A helix-borne methionine flanked by lysine and histidine marks the binding site on the target, a ProQ/FINO family protein from Thiothrix (possibly one domain of it). The binder is a 126-residue nanobody. No binding is measured here: every structure is predicted, and every outcome is inferred from those predictions.

Target sequence: MNGFNVWLNFQPLALGIDKDLFKLVNDEQFPGGSKKVVQKVLKMHTRHGRYLAALVQGGERYQLEGVINGVVSEPERLWAAEKIKARQ

Starting nanobody: QVQLVESGGGLVQAGDSLRLSCAASGRTISNYPMGWFRQALGKEREFVAVISSSGDMTYYTDSVKGRFTISRDNAKNTVYLQMNSLKPEDTAVYYCARFDITVSTSNGTVRLRAYWGQGTQVTVSS

Co-folded model of the target and the binder:
């Protein structure tokens, strides 16, 4: 898993990933950053076309460090497919 | 390693417009959300705007909403901030930022960081 970047490769993220990201804000000294800004950045990431395409493919969900934690459910795959279609 | 250079700042009158540019070099910004922050004298750096990697989503702090527009040109590796209807309270050093979430290859440590430019001064006189 070293060198694997779940975020940059738009892999499906574990449920509750926002709580993990909030811990990083407090630990990393992120000037001007706030939980609200991090929430918006996460939303932008999870609404990206590449992320939606990864949800449609399905498979494993990952924690930021690359540990598998969960799977993409069938309703989530269908939701993502509809989101991609609505943007066209 | 990414290098960010802001430009376009200056001294203007209230009500004027300015366009800030942030040129990135060394690394592409095309896969990253990009943002603008500002820091007034004696205050903490505060969020102004953020744009998604594709440019299709934006978010603004309330005080600039409707007046400022963030945009990007990924082919030119550049981010812009169009500032209209400037007010004296917009006076600050404006910083461009690239948001990264990275995993260290040696120990799997995850970090949230921003890479910053040097800043460009915007001064709005009444």
């Amino acid at each position: 898993m070293n060198g694997f970047n779940v975020w940059l490769n738009f892999q499906p993220l574990a449920l509750g990933i926002d709580k993990d990201l909030f811990k990083l804000v407090n630990d990393e000294q992120f000037p001007g950053g706030s939980k609200k800004v991090v929430q918006k950045v996460l939303k932008m990431h999870t609404r990206h076309g590449r992320y939606l395409a990864a949800l449609v493919q399905g498979g494993e969900r990952y924690q930021l460090e690359g540990v598998i934690n969960g799977v993409v459910s069938e309703p989530e795959r269908l939701w993502a497919a509809e989101k991609i279609k609505a943007r066209q | 390693q990414v290098q960010l250079v802001e430009s376009g700042g200056g001294l203007v009158q209230a009500g004027d417009s300015l366009r800030l540019s942030c040129a990135a070099s060394g690394r592409t910004i095309s896969n990253y959300p990009m943002g603008w922050f500002r820091q007034a004298l004696g205050k903490e750096r505060e969020f102004v705007a953020v744009i998604s990697s594709s440019g299709d989503m934006t978010y603004y702090t309330d005080s600039v909403k409707g007046r400022f527009t963030i945009s990007r040109d990924n082919a030119k590796n550049t981010v812009y901030l169009q500032m209209n209807s400037l007010k004296p309270e917009d006076t600050a050093v404006y910083y461009c930022a690239r948001f990264d979430i990275t995993v260290s290859t040696s120990n799997g440590t995850v970090r949230l960081r921003a890479y910053w430019g040097q800043g460009t001064q915007v001064t709005v006189s009444s």

Numbering is sequential along each chain and follows no antibody scheme. In the starting model, the binder's CDR2 lies against that methionine, target Met44, and its helical neighbors. CDR3 covers a nonpolar surface formed by target Trp7, Leu21, Leu24 and Phe30, while framework residues meet target Pro31, Gly32 and Val37. Each variant carries replacements in the parent, meaning the best design up to that point.

The first replacement, p.Met57Glu, alters a CDR2 residue that rests against target Lys43, Met44 and Arg47. This variant is predicted to be a much weaker binder than the parent, and it has no reliable pose. Although glutamate could pair with the basic residues, their aliphatic stems and Met44 seem to suit a long nonpolar partner better.

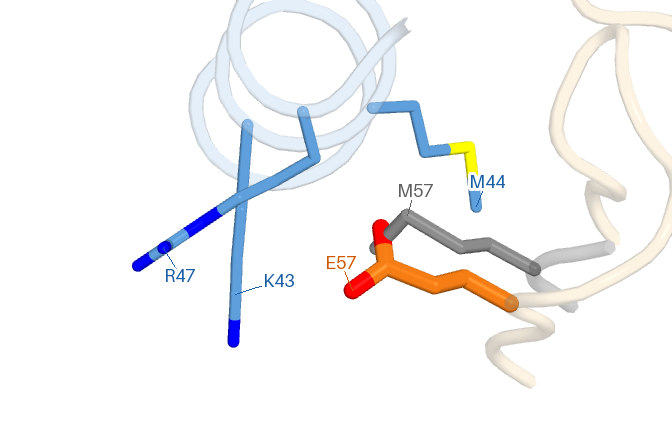
The p.Met57Glu site, with the old side chain in gray, the new one in orange and target Lys43, Met44 and Arg47 in blue. These views use one predicted model apiece and draw its polar contacts as dashes; the text follows the consensus of the predictions, so the two can differ.

In CDR3, p.Leu112Ile changes a side chain that contacts target Leu24 and Phe30. The replacement greatly hurts predicted binding, and the nanobody cannot be placed with confidence. Both residues are equally large and nonpolar, so shape is the likely cause, with isoleucine branching closer to the backbone.

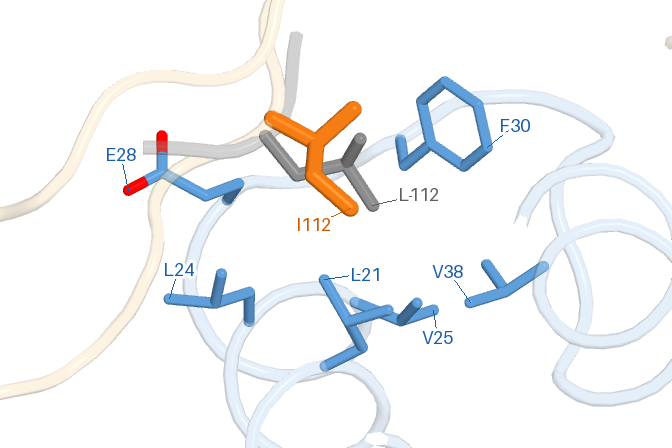
The p.Leu112Ile variant overlaid on the parent's pose, near target Leu21, Leu24, Phe30 and Val38.

The pair p.Ser54Leu and p.Thr58Ile lies in CDR2, where Ser54 has no consistent target contact and Thr58 only grazes target Met44. Affinity is expected to sink far below the parent's, with no dependable pose. The contacts do not explain this, though the loop may rely on one of the lost hydroxyls.

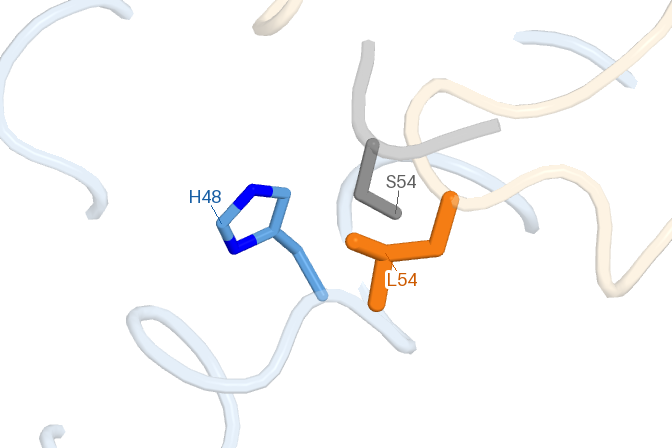
The p.Ser54Leu site with target His48.

The CDR3 pair p.Leu112Trp and p.Ala114Phe alters a leucine touching target Leu24 and Phe30 and an alanine touching the same Phe30. This sequence is modelled to bind much more tightly and becomes the parent. Trp112 keeps the leucine's partners and adds target Leu21, Val38 and Val41, while Phe114 spans target Gln29, Phe30 and Pro31. The rings plausibly cover nonpolar surface that smaller side chains leave open, but their separate contributions are unknown.

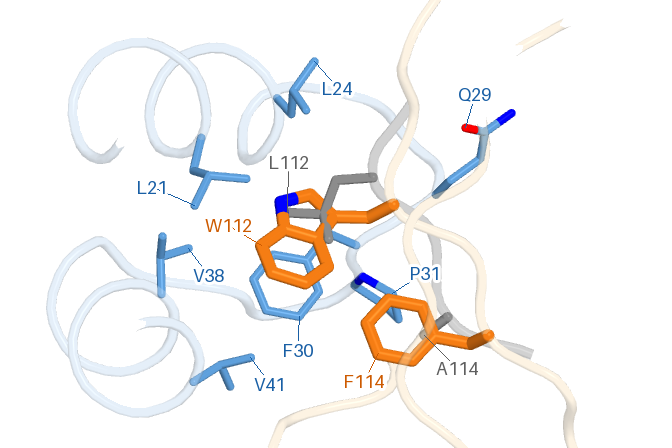
The p.Leu112Trp and p.Ala114Phe sites with target Leu21, Leu24, Gln29, Phe30, Pro31, Val38 and Val41.

Next come p.Pro33Arg in CDR1 and p.Asp56Asn in CDR2. In the parent, Pro33 brushes target Val41 and Met44, and Asp56 brushes target Arg87. Together they yield a binder predicted to grip far less firmly, with no trustworthy pose. Arginine may be too long and charged for this nonpolar spot, although the loss of aspartate's charge could also matter.

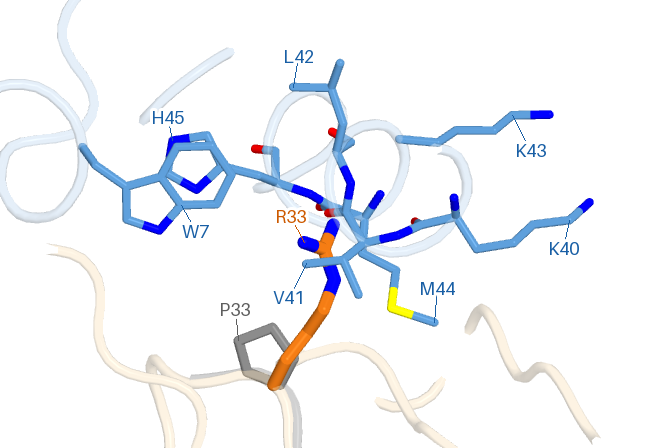
The p.Pro33Arg variant overlaid on the parent's pose, near target Trp7, Val41, Met44 and His45.

With p.Val50Pro and p.Val103Leu, the affected residues are a CDR2 valine against target Met44 and a CDR3 valine skimming target Asn5 and Leu64. Computed affinity worsens sharply, and the pose is unresolved. Proline lacks a backbone amide hydrogen and could disturb the strand carrying position 50, but the leucine cannot be ruled out.

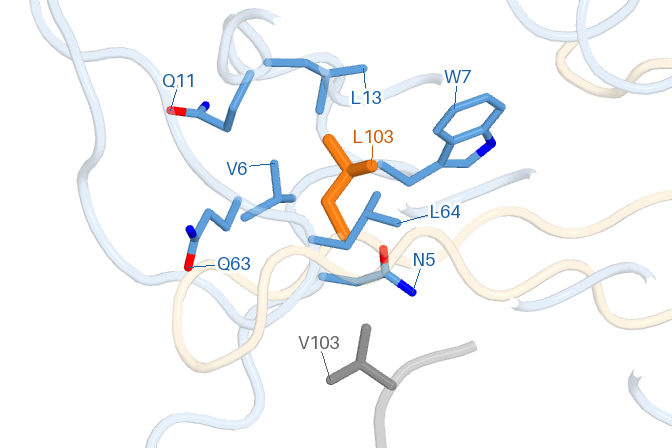
The p.Val103Leu site overlaid on the parent's pose, near target Asn5, Trp7 and Leu64.

The replacement p.Tyr59Ile removes a CDR2 ring that lies along target Lys36, Val37 and Lys40. The variant is a much weaker binder in the prediction and has no settled placement. A flat ring can cover lysine stems and the adjacent valine in a way that compact isoleucine probably cannot.

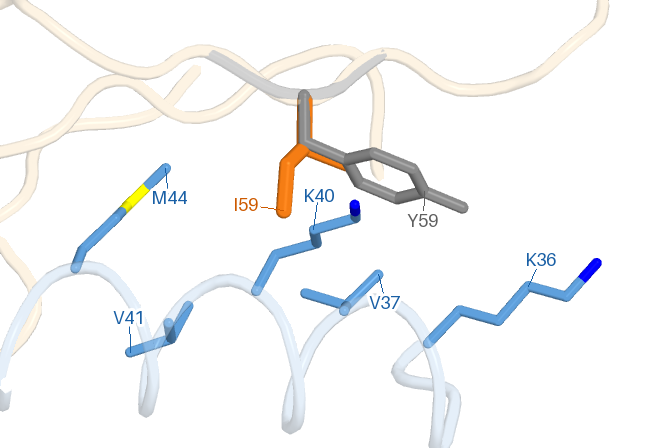
The p.Tyr59Ile variant overlaid on the parent's pose, near target Lys36, Val37 and Lys40.

Binding is next evaluated for p.Asp56Gln with p.Arg111Met, where Asp56 lightly touches target Arg87 and CDR3 Arg111 leans on target Gln29. The pair hurts predicted binding severely. Gln56 finds no regular partner, and Met111 only brushes target Leu24 and Gln29. Both replacements remove a charge at the rim of the interface, but such small contact changes do not account for the size of the loss.

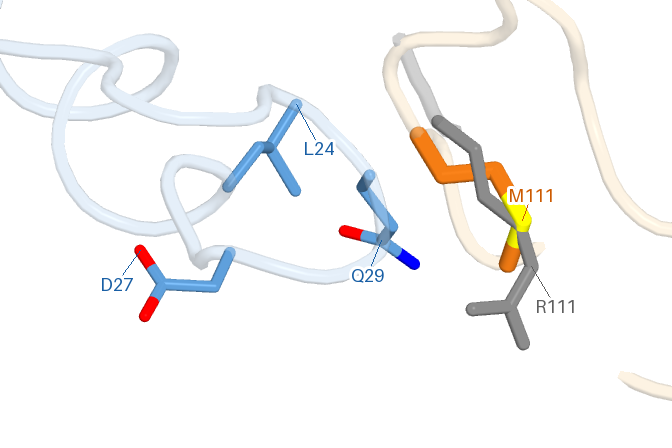
The p.Arg111Met site with target Leu24, Asp27 and Gln29.

At the site of p.Ile101Glu, the CDR3 isoleucine rests on target Trp7 and hydrogen-bonds through its backbone to target Asn5. Predicted affinity falls below the parent's. The nanobody adopts a different pose, in which Glu101 hydrogen-bonds to target Trp79. The original nonpolar setting probably accommodates a carboxylate poorly.

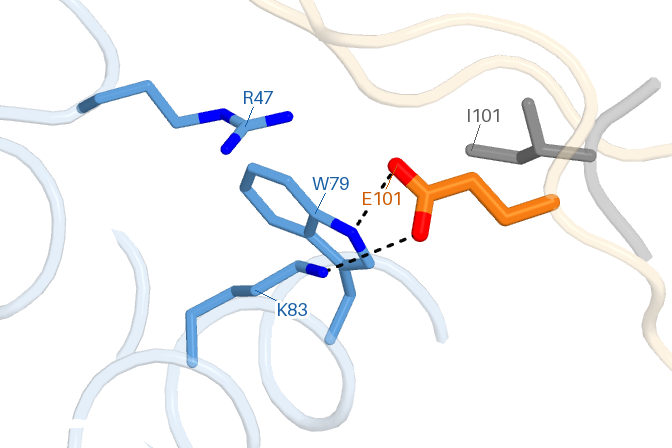
The p.Ile101Glu site with the parent overlaid on the variant's pose, near target Arg47, Trp79 and Lys83.

The pair p.Ser53Leu and p.Asn107Tyr changes a CDR2 serine in slight contact with target His48 and a CDR3 asparagine with no stable partner. The sequence is computed to bind far more loosely. Leu53 sits more fully against His48, while Tyr107 still has no persistent contact. These contacts leave the loss unexplained.

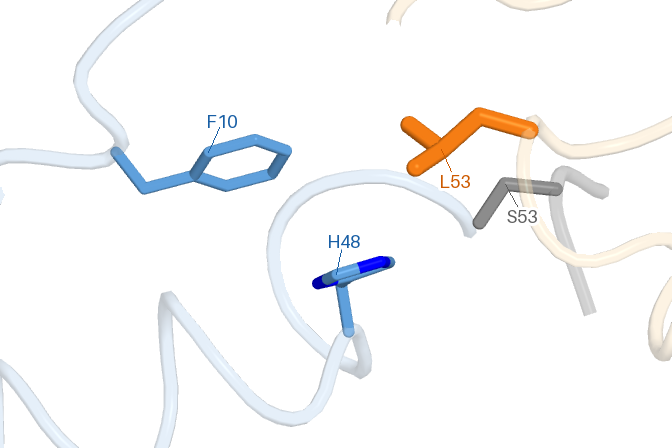
The p.Ser53Leu site with target Phe10 and His48.

The replacements p.Ser52Pro and p.Phe99Leu affect a CDR2 serine against target Met44 and a CDR3 ring against target Phe30 and Val41. They yield a binder expected to hold the target much less firmly, and no credible pose emerges. Proline may distort CDR2, leucine may underfill the ring's space, or both.

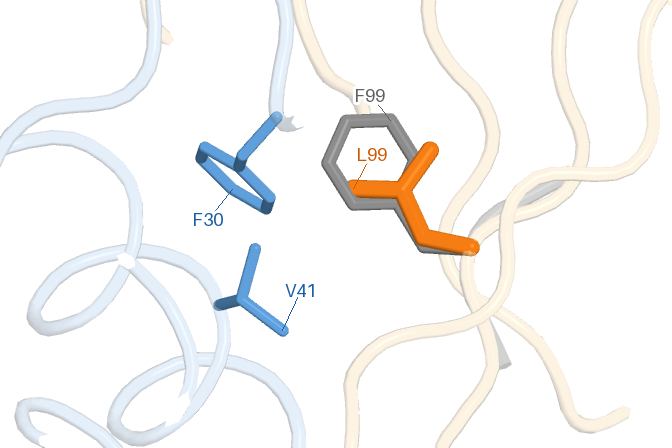
The p.Phe99Leu site with target Phe30 and Val41.

For p.Val110His, the original CDR3 valine touches target Leu24, Leu64 and Glu65. Modelled affinity worsens. His110 retains all these partners and adds hydrogen bonds to the backbone of Leu64 and Glu65, while binder Asp56 gains a salt bridge to target Arg87. The added bonds evidently do not guarantee a gain, perhaps because a bulkier, polar ring is costly to bury here.

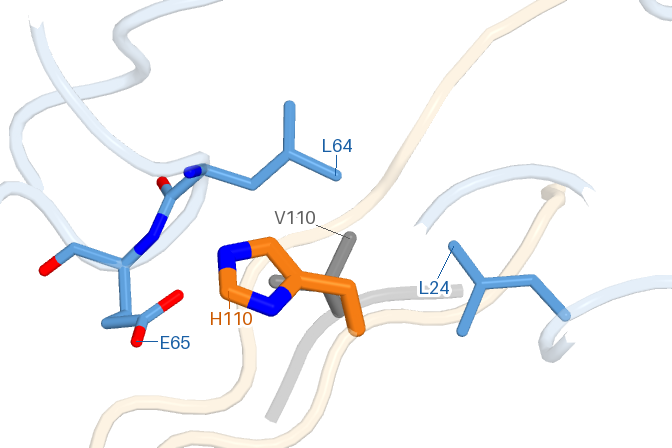
The p.Val110His site with target Leu24, Leu64 and Glu65.

Combining p.Tyr59Lys with p.Phe99Leu removes the ring along target Lys36, Val37 and Lys40 and the ring against target Phe30 and Val41. This variant is predicted to be a far weaker binder and lacks a reliable pose. Lys59 would bring positive charge close to the target's lysines, besides giving up the flat surface. Leu99 again appears with a second replacement, so its own effect remains unknown.

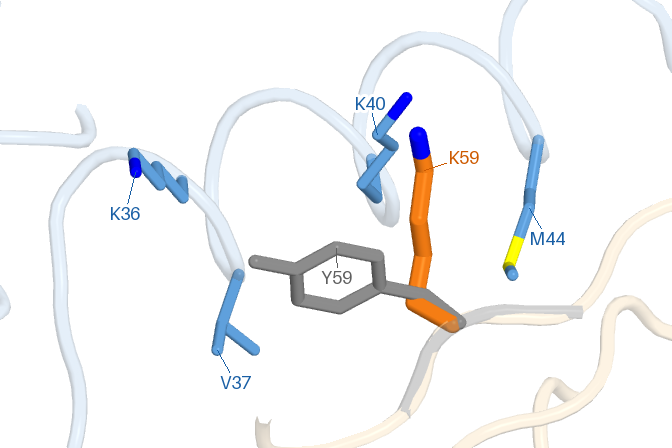
The p.Tyr59Lys site overlaid on the parent's pose, near target Lys36, Val37 and Lys40.

The replacement p.Met57Val revisits the methionine against target Lys43, Met44 and Arg47. It greatly hurts computed binding and leaves the placement uncertain. Valine is nonpolar but short, whereas the glutamate tried earlier is longer but charged. Together they suggest that this position needs both reach and nonpolar character.

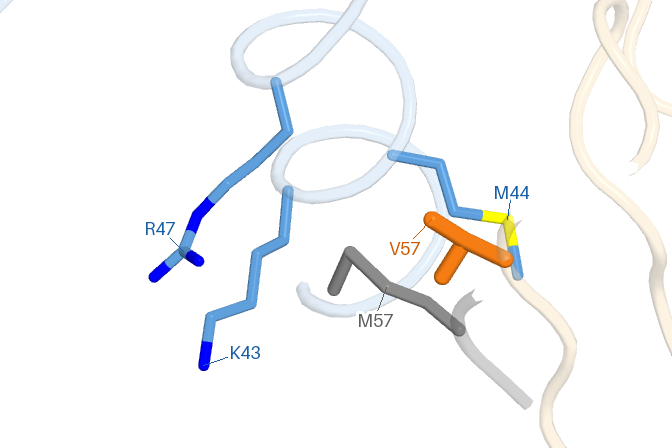
The p.Met57Val site with target Lys43, Met44 and Arg47.

In CDR3, p.Ser106Arg and p.Arg111Lys alter a serine with no lasting target contact and the arginine against target Gln29. Affinity is expected to stay about level with the parent's, and the parent is retained. Arg106 is likewise unengaged, and Lys111 keeps the Gln29 contact. Preserving a long, positive side chain at 111 may be why little changes.

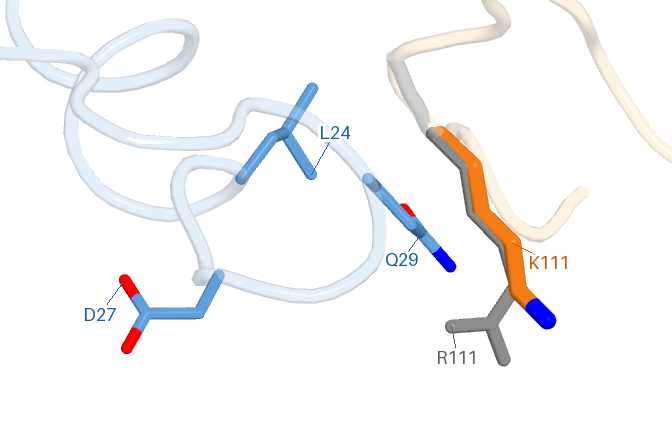
The p.Arg111Lys site with target Leu24, Asp27 and Gln29.

The pair p.Ser52Glu and p.Trp112Tyr changes the serine beside target Met44 and the tryptophan among target Leu21, Leu24, Phe30, Val38 and Val41. The sequence is predicted to bind much more loosely. In a changed pose, Glu52 hydrogen-bonds to target His45, while Tyr112 keeps only Phe30 and Val38 of those partners and hydrogen-bonds to target Ser34. Trading nonpolar coverage for polar bonds appears unfavorable, though either replacement could drive the shift.

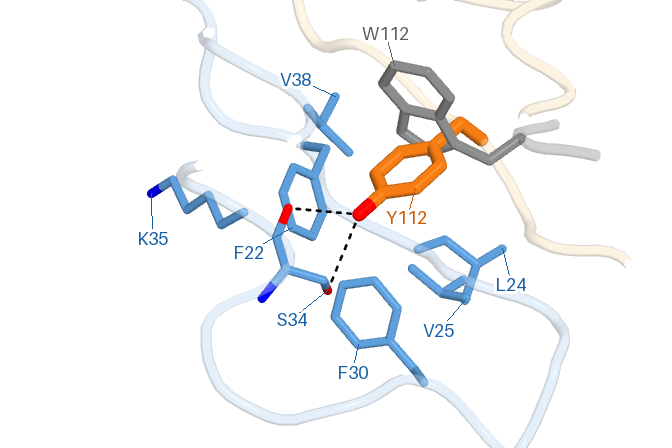
The p.Trp112Tyr site with target Leu24, Phe30, Ser34 and Val38.

The replacements p.Ile51Val and p.Val110Ala shorten a CDR2 residue grazing target Met44 and the CDR3 valine against target Leu24, Leu64 and Glu65. They yield a binder modelled to grip more firmly, which becomes the parent. Val51 still grazes Met44, and Ala110 keeps Leu64 and Glu65 but releases Leu24. Binder Trp112 gains target Val25, while binder Phe114 loses target Pro31. A smaller residue at 110 may let CDR3 settle better, which fits the histidine result, but Val51 could also contribute.

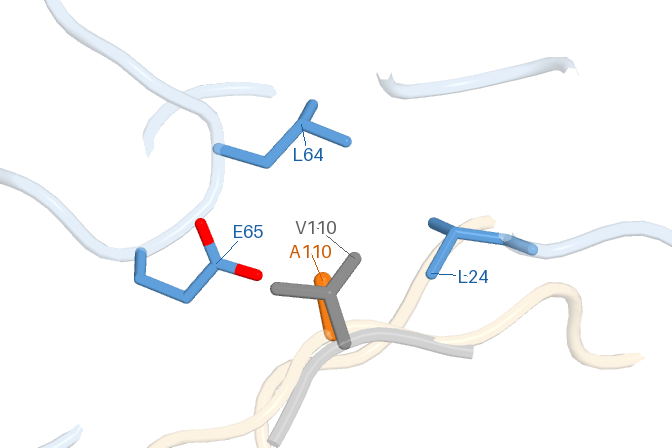
The p.Val110Ala site with target Leu24, Leu64 and Glu65.

With p.Tyr59Trp and p.Ile101Tyr, the changes fall on the tyrosine along target Lys36, Val37 and Lys40 and on the isoleucine, which touches target Trp7 and Leu21 and bonds through its backbone to target Asn5. Predicted affinity worsens greatly, with no dependable pose. Either larger ring may crowd a site that is already well filled.

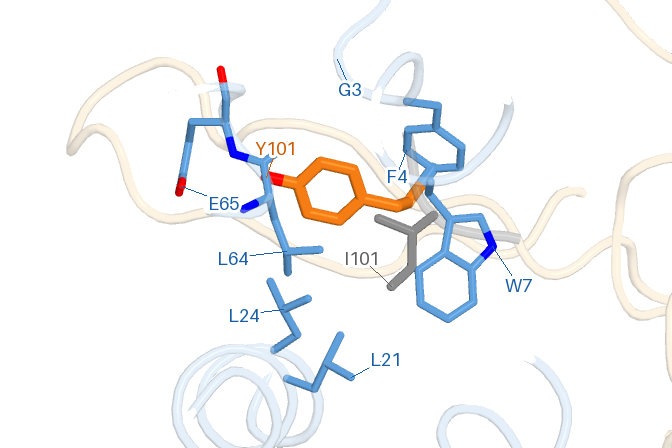
The p.Ile101Tyr site with target Trp7, Leu21, Leu24 and Leu64.

The replacement p.Pro33Ile changes the CDR1 proline, which in this parent makes only glancing contact with target Met44. The variant is predicted to be a stronger binder and is carried forward. Ile33 nestles against target Val41, Met44 and His45. A medium-sized nonpolar side chain seems to fill a gap that proline leaves, without the length and charge of the arginine tried earlier.

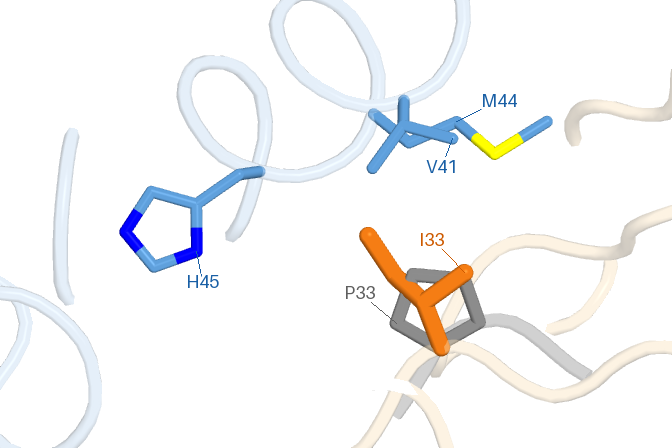
The p.Pro33Ile site with target Val41, Met44 and His45.

This last variant is the best overall, with a confidently modelled interface and far stronger predicted binding than the starting nanobody. It carries p.Pro33Ile, p.Ile51Val, p.Val110Ala, p.Leu112Trp and p.Ala114Phe.

Final nanobody: QVQLVESGGGLVQAGDSLRLSCAASGRTISNYIMGWFRQALGKEREFVAVVSSSGDMTYYTDSVKGRFTISRDNAKNTVYLQMNSLKPEDTAVYYCARFDITVSTSNGTARWRFYWGQGTQVTVSS

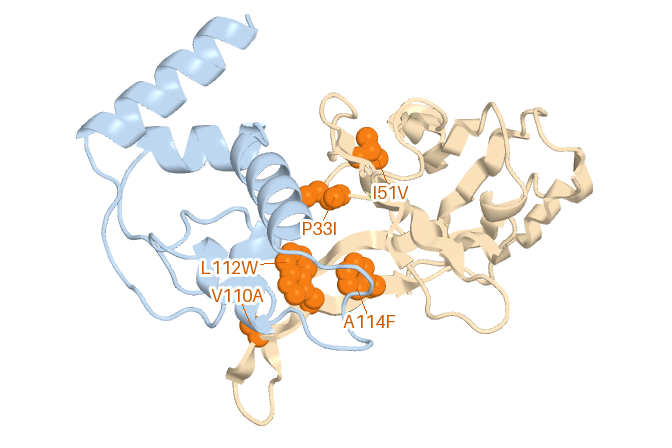
The whole final complex, with the target in pale blue, the binder in pale orange and side chains that differ from the start as orange spheres.

The predictions favor a binder that covers two adjoining, largely nonpolar surfaces with closely fitted side chains. On the surface around target Leu21, Leu24, Phe30 and Val38, they favor large aromatics, with Trp112 and Phe114 supported as a pair and Phe99 kept alongside. Binder position 101 suits an aliphatic residue against target Trp7, and position 110 appears to suit a small one. Along the helix bearing target Met44, the preferred binder residues are a branched nonpolar isoleucine at 33, a long, flexible methionine at 57 and a tyrosine at 59, with Val50 and Ser52 retained. At the rim, binder position 111 tolerates arginine or lysine, and Asp56 is best kept, although its evidence comes only from paired replacements.

The predictions disfavor glutamate at binder positions 57 and 101, β-branched substitutes at 57, 59 and 112, and histidine at 110. Prolines at 50 or 52 and bulkier residues at 53, 54 or 58 also warrant caution, though none is tested alone. New hydrogen bonds do not by themselves improve predicted binding to this target, and the gains instead accompany a better nonpolar fit.